User: What chemical problem does this site on a bacterial DUF1844 domain-containing protein pose for a minibinder?

Target: MAETTEECQDALKQELASVDFSTFVLSLATQALCSLGLAEHPETGKCQIDMNLARQFIDILGMLQTKTSGNLTPDEDRLLSTLLFDLRLKYVDACKARSEQG

Starting binder: SPEERKEFYKSLFEFLKPLLSNFKERKEKADEKYIPIYEILMRKMKKAIKYIEIKLEELEDDDEDEEDDDEPIILPRLSFYIRSFIAIRILMQ

Computed backbone of the complex, before any changes:
Amino acid sequence: MAETTEECQDALKQELASVDFSTFVLSLATQALCSLGLAEHPETGKCQIDMNLARQFIDILGMLQTKTSGNLTPDEDRLLSTLLFDLRLKYVDACKARSEQG
Amino acid sequence: SPEERKEFYKSLFEFLKPLLSNFKERKEKADEKYIPIYEILMRKMKKAIKYIEIKLEELEDDDEDEEDDDEPIILPRLSFYIRSFIAIRILMQ
């Protein structure tokens, strides 16, 4: 087995440890999806359905979009817009599904 | 424990490798506006996979108790990355 150099490992660790906007908002999106019952985490396997919590995460992402307006890279802006659009659609669909059961 | 860490990293690897292949296929068919998002996430996924490969090789060594001062920082970040990948798998089909 070839050993990677310590400098390569350090650079990899630093990149993985950094916080960036895109992965942060995607993590919030996954928590919304998990609360809708649409996502499964590989560590836990289950998501607790909580429509209020799902709405909270979506609202947080919306607040982030407002607060970051004009300060995002084009890729970050497109990601956040896409996430909000898709999440709001999923939320509405989940609301319809629960109403039809009820 | 070292055995629990090995199993954890192995399960992550088995989750991420097929997902990377799925993202490559999705990018090929994706709307042009989503291609940059896939490129960003695939780069992060490849970095995560590389880190996991290194950790698994280290845990196979007899030096199973080797300390990694950065692991307590990196493991929560891997959780964020996994959440990021799950969101895209579900949302941007």

Expert: Its largely helical surface mixes leucines with charged side chains, so a binder must cover greasy patches without stranding charges. All structures and binding effects here are computed estimates, untested by experiment.

User: The first mutant changes binder tyrosine 34 to tryptophan and leucine 91 to isoleucine. Tyr34 touches target Thr82; Leu91 touches target Leu33, Asp86, Leu87 and Lys90. Any binding penalty?

Expert: Yes, a predicted penalty. Its placement is too uncertain to show why, so the start remains the incumbent, our best so far.

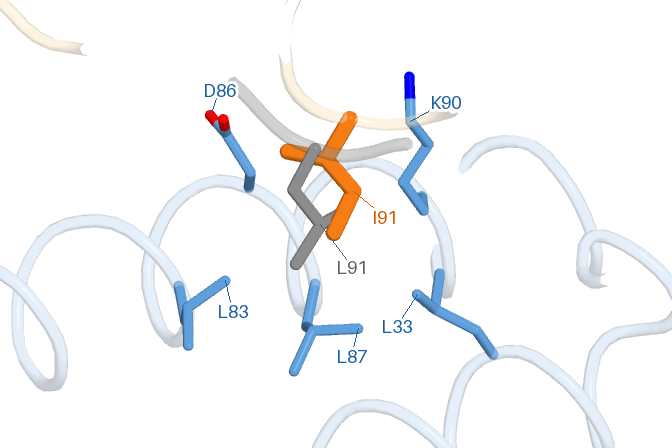
Leucine 91 to isoleucine near target Leu33 and Leu87, with the old side chain gray, the new orange and the target blue. Throughout, dashed lines are the polar contacts of just the one model drawn; a bond that most other predictions lack is treated as absent in the text.

User: What's the outcome of lysine 44 to arginine with isoleucine 74 to methionine? Lys44 pairs with target Asp20; Ile74 meets target Lys13, Leu16 and Ala17.

Expert: A predicted reduction in binding. Without a dependable pose, the cause stays unclear.

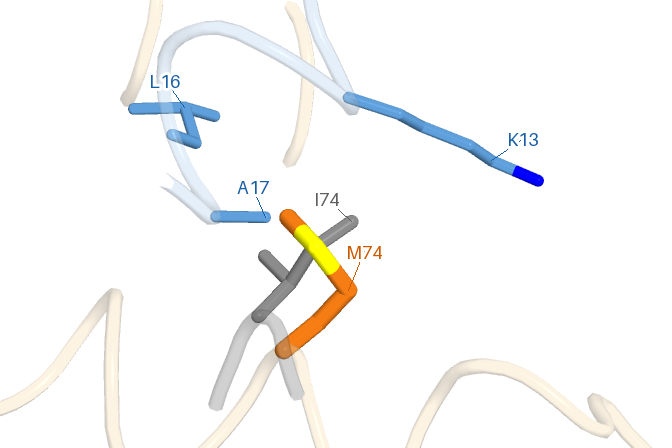
Isoleucine 74 to methionine beside target Lys13, Leu16 and Ala17.

User: Predict the consequence of lysine 33 to tryptophan, where the backbone hydrogen-bonds to target Arg78, with leucine 91 to arginine, by target Leu33.

Expert: Weaker engagement is expected, with no reliable placement. Burying a charge among leucines could be costly, though either mutation may be responsible.

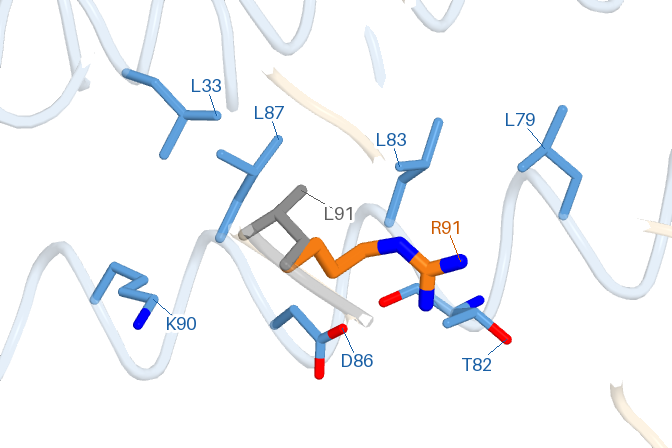
Leucine 91 to arginine, overlaid on the earlier pose near target Leu33 and Leu87.

User: Arg77 touches target Ala17 and Val19 and hydrogen-bonds to Ser18's backbone; Ile82 touches target Pro42. Which way does affinity move with arginine 77 to lysine and isoleucine 82 to proline?

Expert: Sharply downward, in the prediction. The pose is uncertain, but proline lacks a backbone hydrogen-bond donor and may disrupt the binder's third helix.

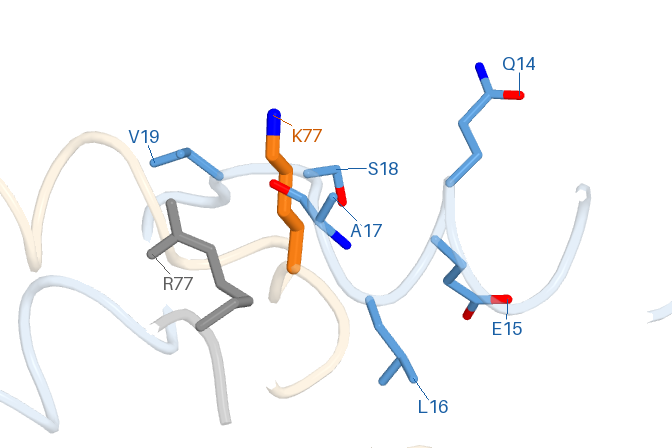
Arginine 77 to lysine, overlaid on the earlier pose near target Ala17, Ser18 and Val19.

User: Any penalty from phenylalanine 15 to tyrosine and isoleucine 37 to threonine? Phe15 has no consistent partner; Ile37 touches target Arg78 and Leu79.

Expert: None predicted, and no bonus either. Tyr15 reaches target Pro42 while Thr37 keeps only Leu79, perhaps an even trade. The incumbent stays.

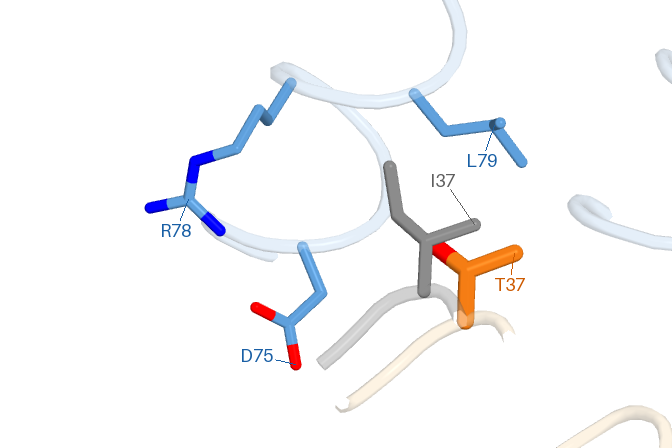
Isoleucine 37 to threonine near target Arg78 and Leu79.

User: What comes of isoleucine 90 to tryptophan with leucine 91 to phenylalanine? Both old residues touch target Leu33, and Ile90 also meets Ala39.

Expert: A reduction in predicted binding. Neighboring aromatic rings may crowd this patch, although the model cannot place the binder with certainty.

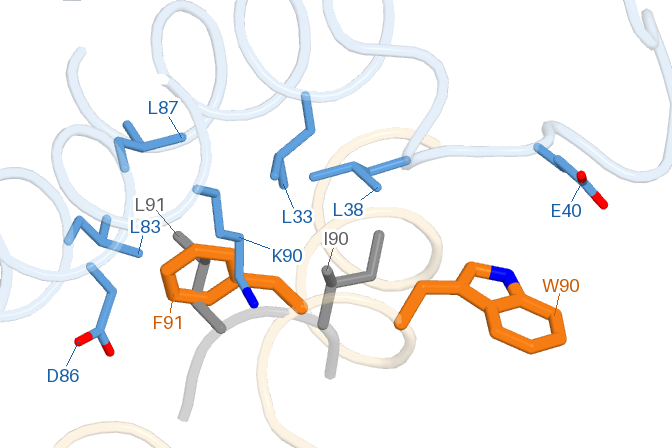
Isoleucine 90 to tryptophan and leucine 91 to phenylalanine around target Leu33.

User: Predict engagement for tyrosine 34 to tryptophan and leucine 91 to isoleucine again, plus lysine 47 to leucine. Lys47 touches target Leu12 and forms a salt bridge with Glu15.

Expert: Stronger engagement is predicted, making this the incumbent. Trp34 spans target Arg78, Leu79 and Thr82; Ile91 meets Leu33, Leu83 and Asp86. Leu47 gives up the salt bridge but adds target Leu16. It alone distinguishes this mutant from the first, suggesting that covering those leucines outweighs the charge pair.

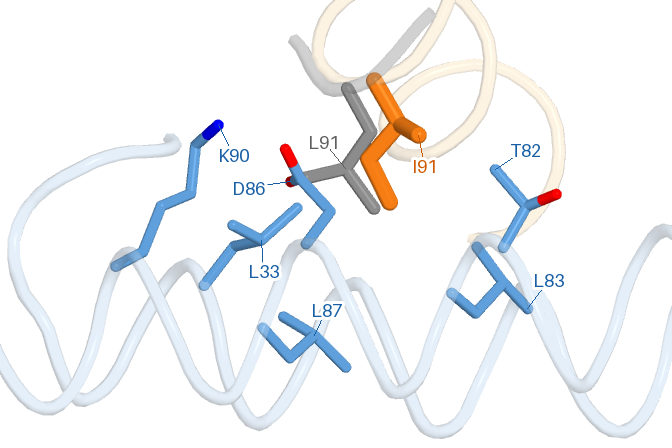
Leucine 91 to isoleucine among target Leu33, Leu83 and Asp86.

User: In this incumbent, Phe15 touches target Pro42 and Arg43 pairs with target Glu15. Where does affinity go with phenylalanine 15 to isoleucine and arginine 43 to histidine?

Expert: Steeply downward, as modeled. Ile15 loses Pro42, and the mostly neutral His43 offers Glu15 only a hydrogen bond. Either loss could matter.

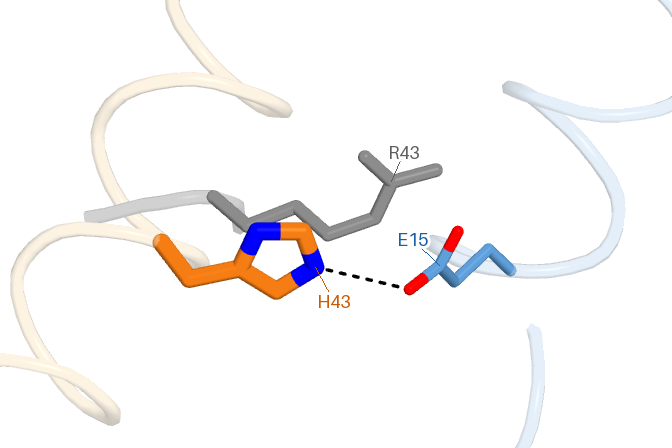
Arginine 43 to histidine beside target Glu15.

User: Any penalty from phenylalanine 8 to tyrosine and phenylalanine 15 to tyrosine? They touch target Glu43 and Pro42, respectively.

Expert: None; it's a predicted bonus, and both carry forward. Tyr15 retains Pro42, while Tyr8's hydroxyl hydrogen-bonds to Glu43, plausibly suiting that acid better than a bare ring.

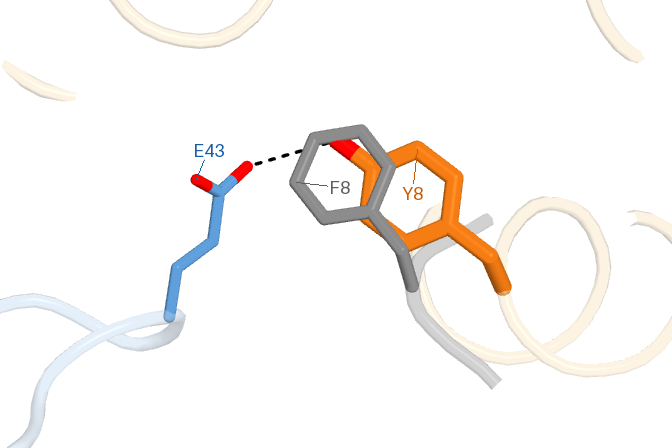
Phenylalanine 8 to tyrosine beside target Glu43.

User: What's the outcome of phenylalanine 80 to isoleucine with serine 84 to asparagine? Phe80 covers target Val19, Thr23, Phe24 and Ser27; Ser84 meets target Thr23 and Leu26.

Expert: A large predicted reduction. Ile80 only grazes Ser27, and Asn84 hydrogen-bonds to it but leaves Thr23 and Leu26. That bond apparently cannot replace the lost packing.

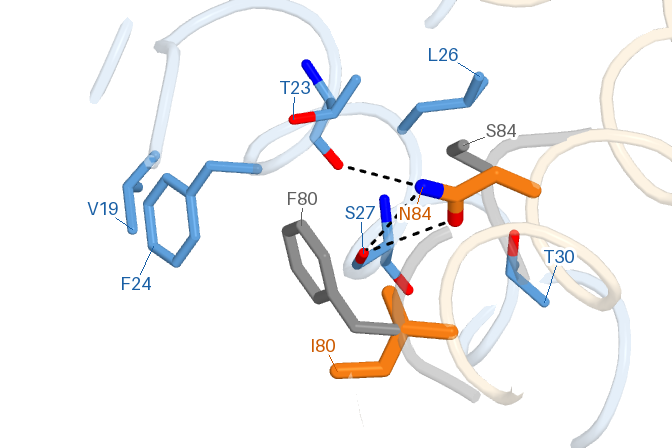
Phenylalanine 80 to isoleucine and serine 84 to asparagine near target Thr23, Phe24 and Ser27.

User: Predict the effect of isoleucine 37 to leucine with aspartate 70 to glutamate. Ile37 now just brushes target Ser22, Asp75 and Leu79; Asp70 pairs with target Lys13.

Expert: Essentially unchanged engagement is expected, so neither is kept. Leu37 rests against Leu79, while Glu70 loses the salt bridge and approaches target Asp10, a like charge. These effects may cancel.

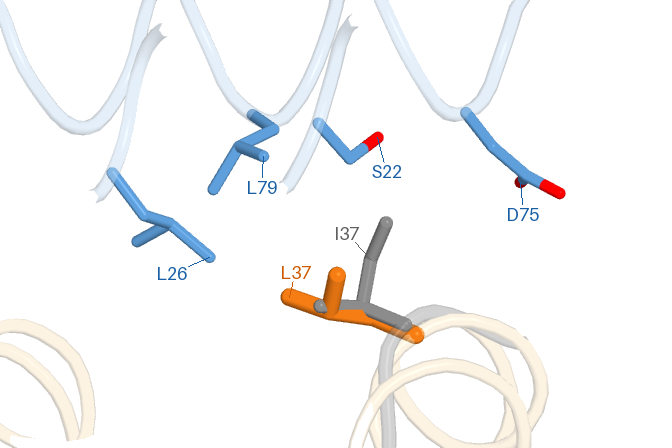
Isoleucine 37 to leucine near target Asp75 and Leu79.

User: Arg83 touches target Ser27, Thr30 and His41; Ile91 touches target Leu83 and Asp86. Which direction does affinity take with arginine 83 to phenylalanine and isoleucine 91 to methionine?

Expert: Far downward, by prediction, although both spread their contacts: Phe83 toward target Cys34, Glu40 and Pro42, Met91 toward Leu33, Leu87 and Lys90. The backbone hydrogen bond to Thr30 disappears and binder Trp34 loses Arg78 and Leu79, so the binder may sit differently.

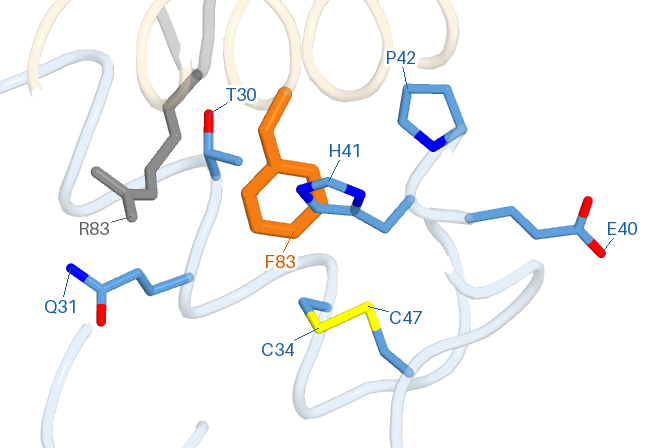
Arginine 83 to phenylalanine near target Thr30, His41 and Pro42.

User: Any penalty from methionine 92 to isoleucine alone? Met92 currently has no stable partner.

Expert: None; predicted binding improves, giving a new incumbent. Ile92 settles against target Leu79 and Thr82, and binder Ile91 gains Leu87. A less flexible, branched side chain probably seats this end better.

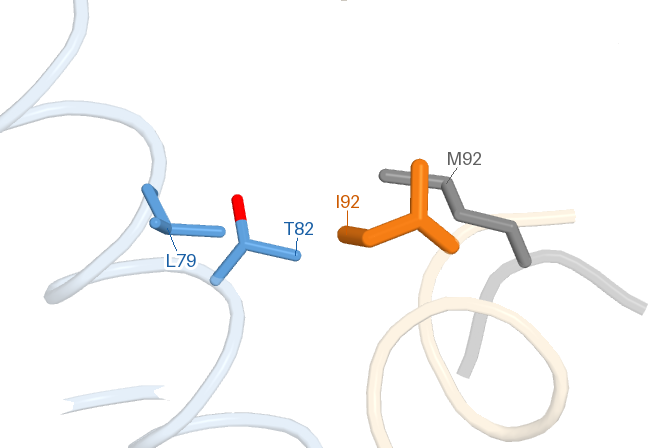
Methionine 92 to isoleucine beside target Leu79 and Thr82.

User: What about serine 11 to lysine with leucine 41 to phenylalanine? Ser11 makes no lasting contact; Leu41 touches target Leu26.

Expert: A predicted improvement, and both are kept. Lys11 only skims target Pro42, whereas Phe41 covers Ser22, Thr23 and Leu26, and binder Lys44 regains its salt bridge to Asp20. The broader ring seems the likelier contributor, though it isn't tried alone.

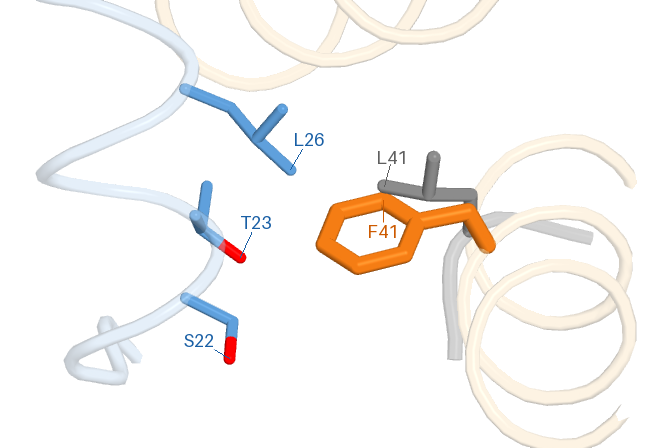
Leucine 41 to phenylalanine near target Ser22, Thr23 and Leu26.

User: Predict engagement for leucine 47 to isoleucine with arginine 77 to valine. Leu47 touches target Leu12, Glu15 and Leu16; Arg77 now meets target Leu16 and Val19 and hydrogen-bonds to Ala17's backbone.

Expert: Stronger engagement is expected, and this becomes the incumbent. Ile47 keeps the same partners; Val77 retains Leu16 and Val19 without the hydrogen bond. Compact hydrocarbon may suit that greasy patch, but the contacts don't explain the gain.

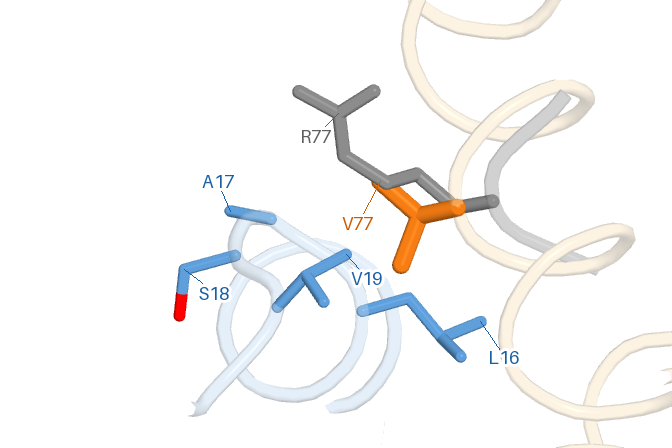
Arginine 77 to valine near target Leu16 and Val19.

User: Which way does affinity move with isoleucine 74 to methionine and isoleucine 82 to valine? Ile74 touches target Lys13 and Leu16; Ile82 touches target Pro42.

Expert: Downward, as computed, so the incumbent stands. Both keep their partners, but binder Val77 loses Val19, and binder Tyr81 and Arg83 lose hydrogen bonds to Glu15's backbone and Ser27. The fit may loosen indirectly.

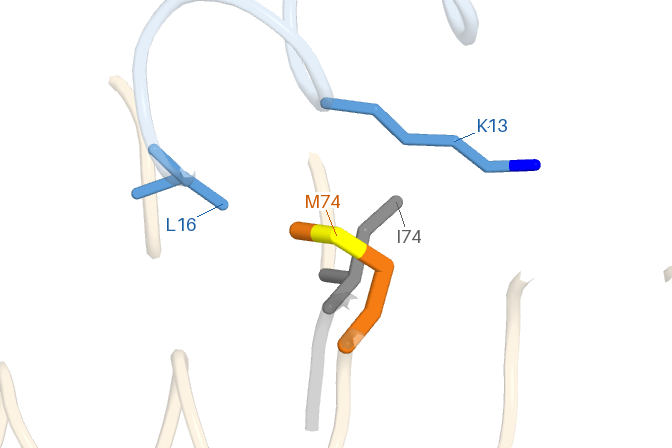
Isoleucine 74 to methionine beside target Lys13 and Leu16.

User: Which design is best overall?

Expert: That incumbent, predicted to bind far better than the start, with a confidently modeled interface. It carries Tyr8, Lys11, Tyr15, Trp34, Phe41, Ile47, Val77, Ile91 and Ile92.

Final binder: SPEERKEYYKKLFEYLKPLLSNFKERKEKADEKWIPIYEIFMRKMKIAIKYIEIKLEELEDDDEDEEDDDEPIILPVLSFYIRSFIAIRIIIQ

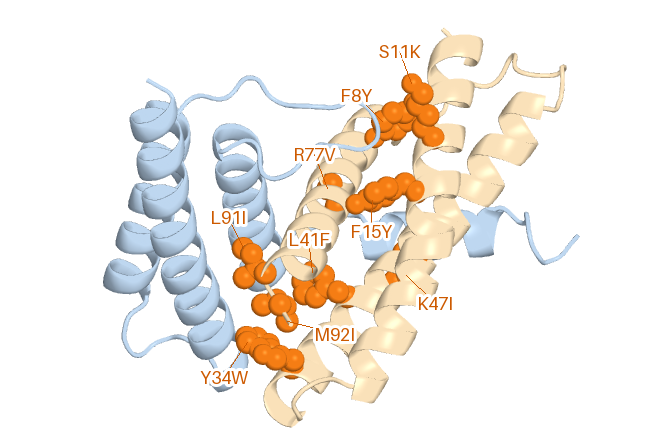
The final complex, target pale blue and binder pale orange, with side chains that differ from the start as orange spheres.

User: What does this target want from a binder?

Expert: The predictions favor branched hydrophobic residues at binder positions 47, 74 and 77 around target Leu16, and at 90 to 92 along target Leu33, Leu87 and Leu79. They favor aromatics at 34 by target Leu79, at 41 and 80 around Leu26 and Phe24, and at 15 against Pro42, with a small serine at 84.

Polar partners complete the fit: binder Tyr8 by target Glu43, Arg43 with Glu15, Lys44 with Asp20, Asp70 with Lys13, and Arg83 with Ser27 and Thr30.

The predictions discourage proline at 82, methionine at 74, arginine or bulky rings around 90 and 91, and replacing Phe80 or Arg83. Each of those changes comes paired with another mutation, so the individual blame remains uncertain.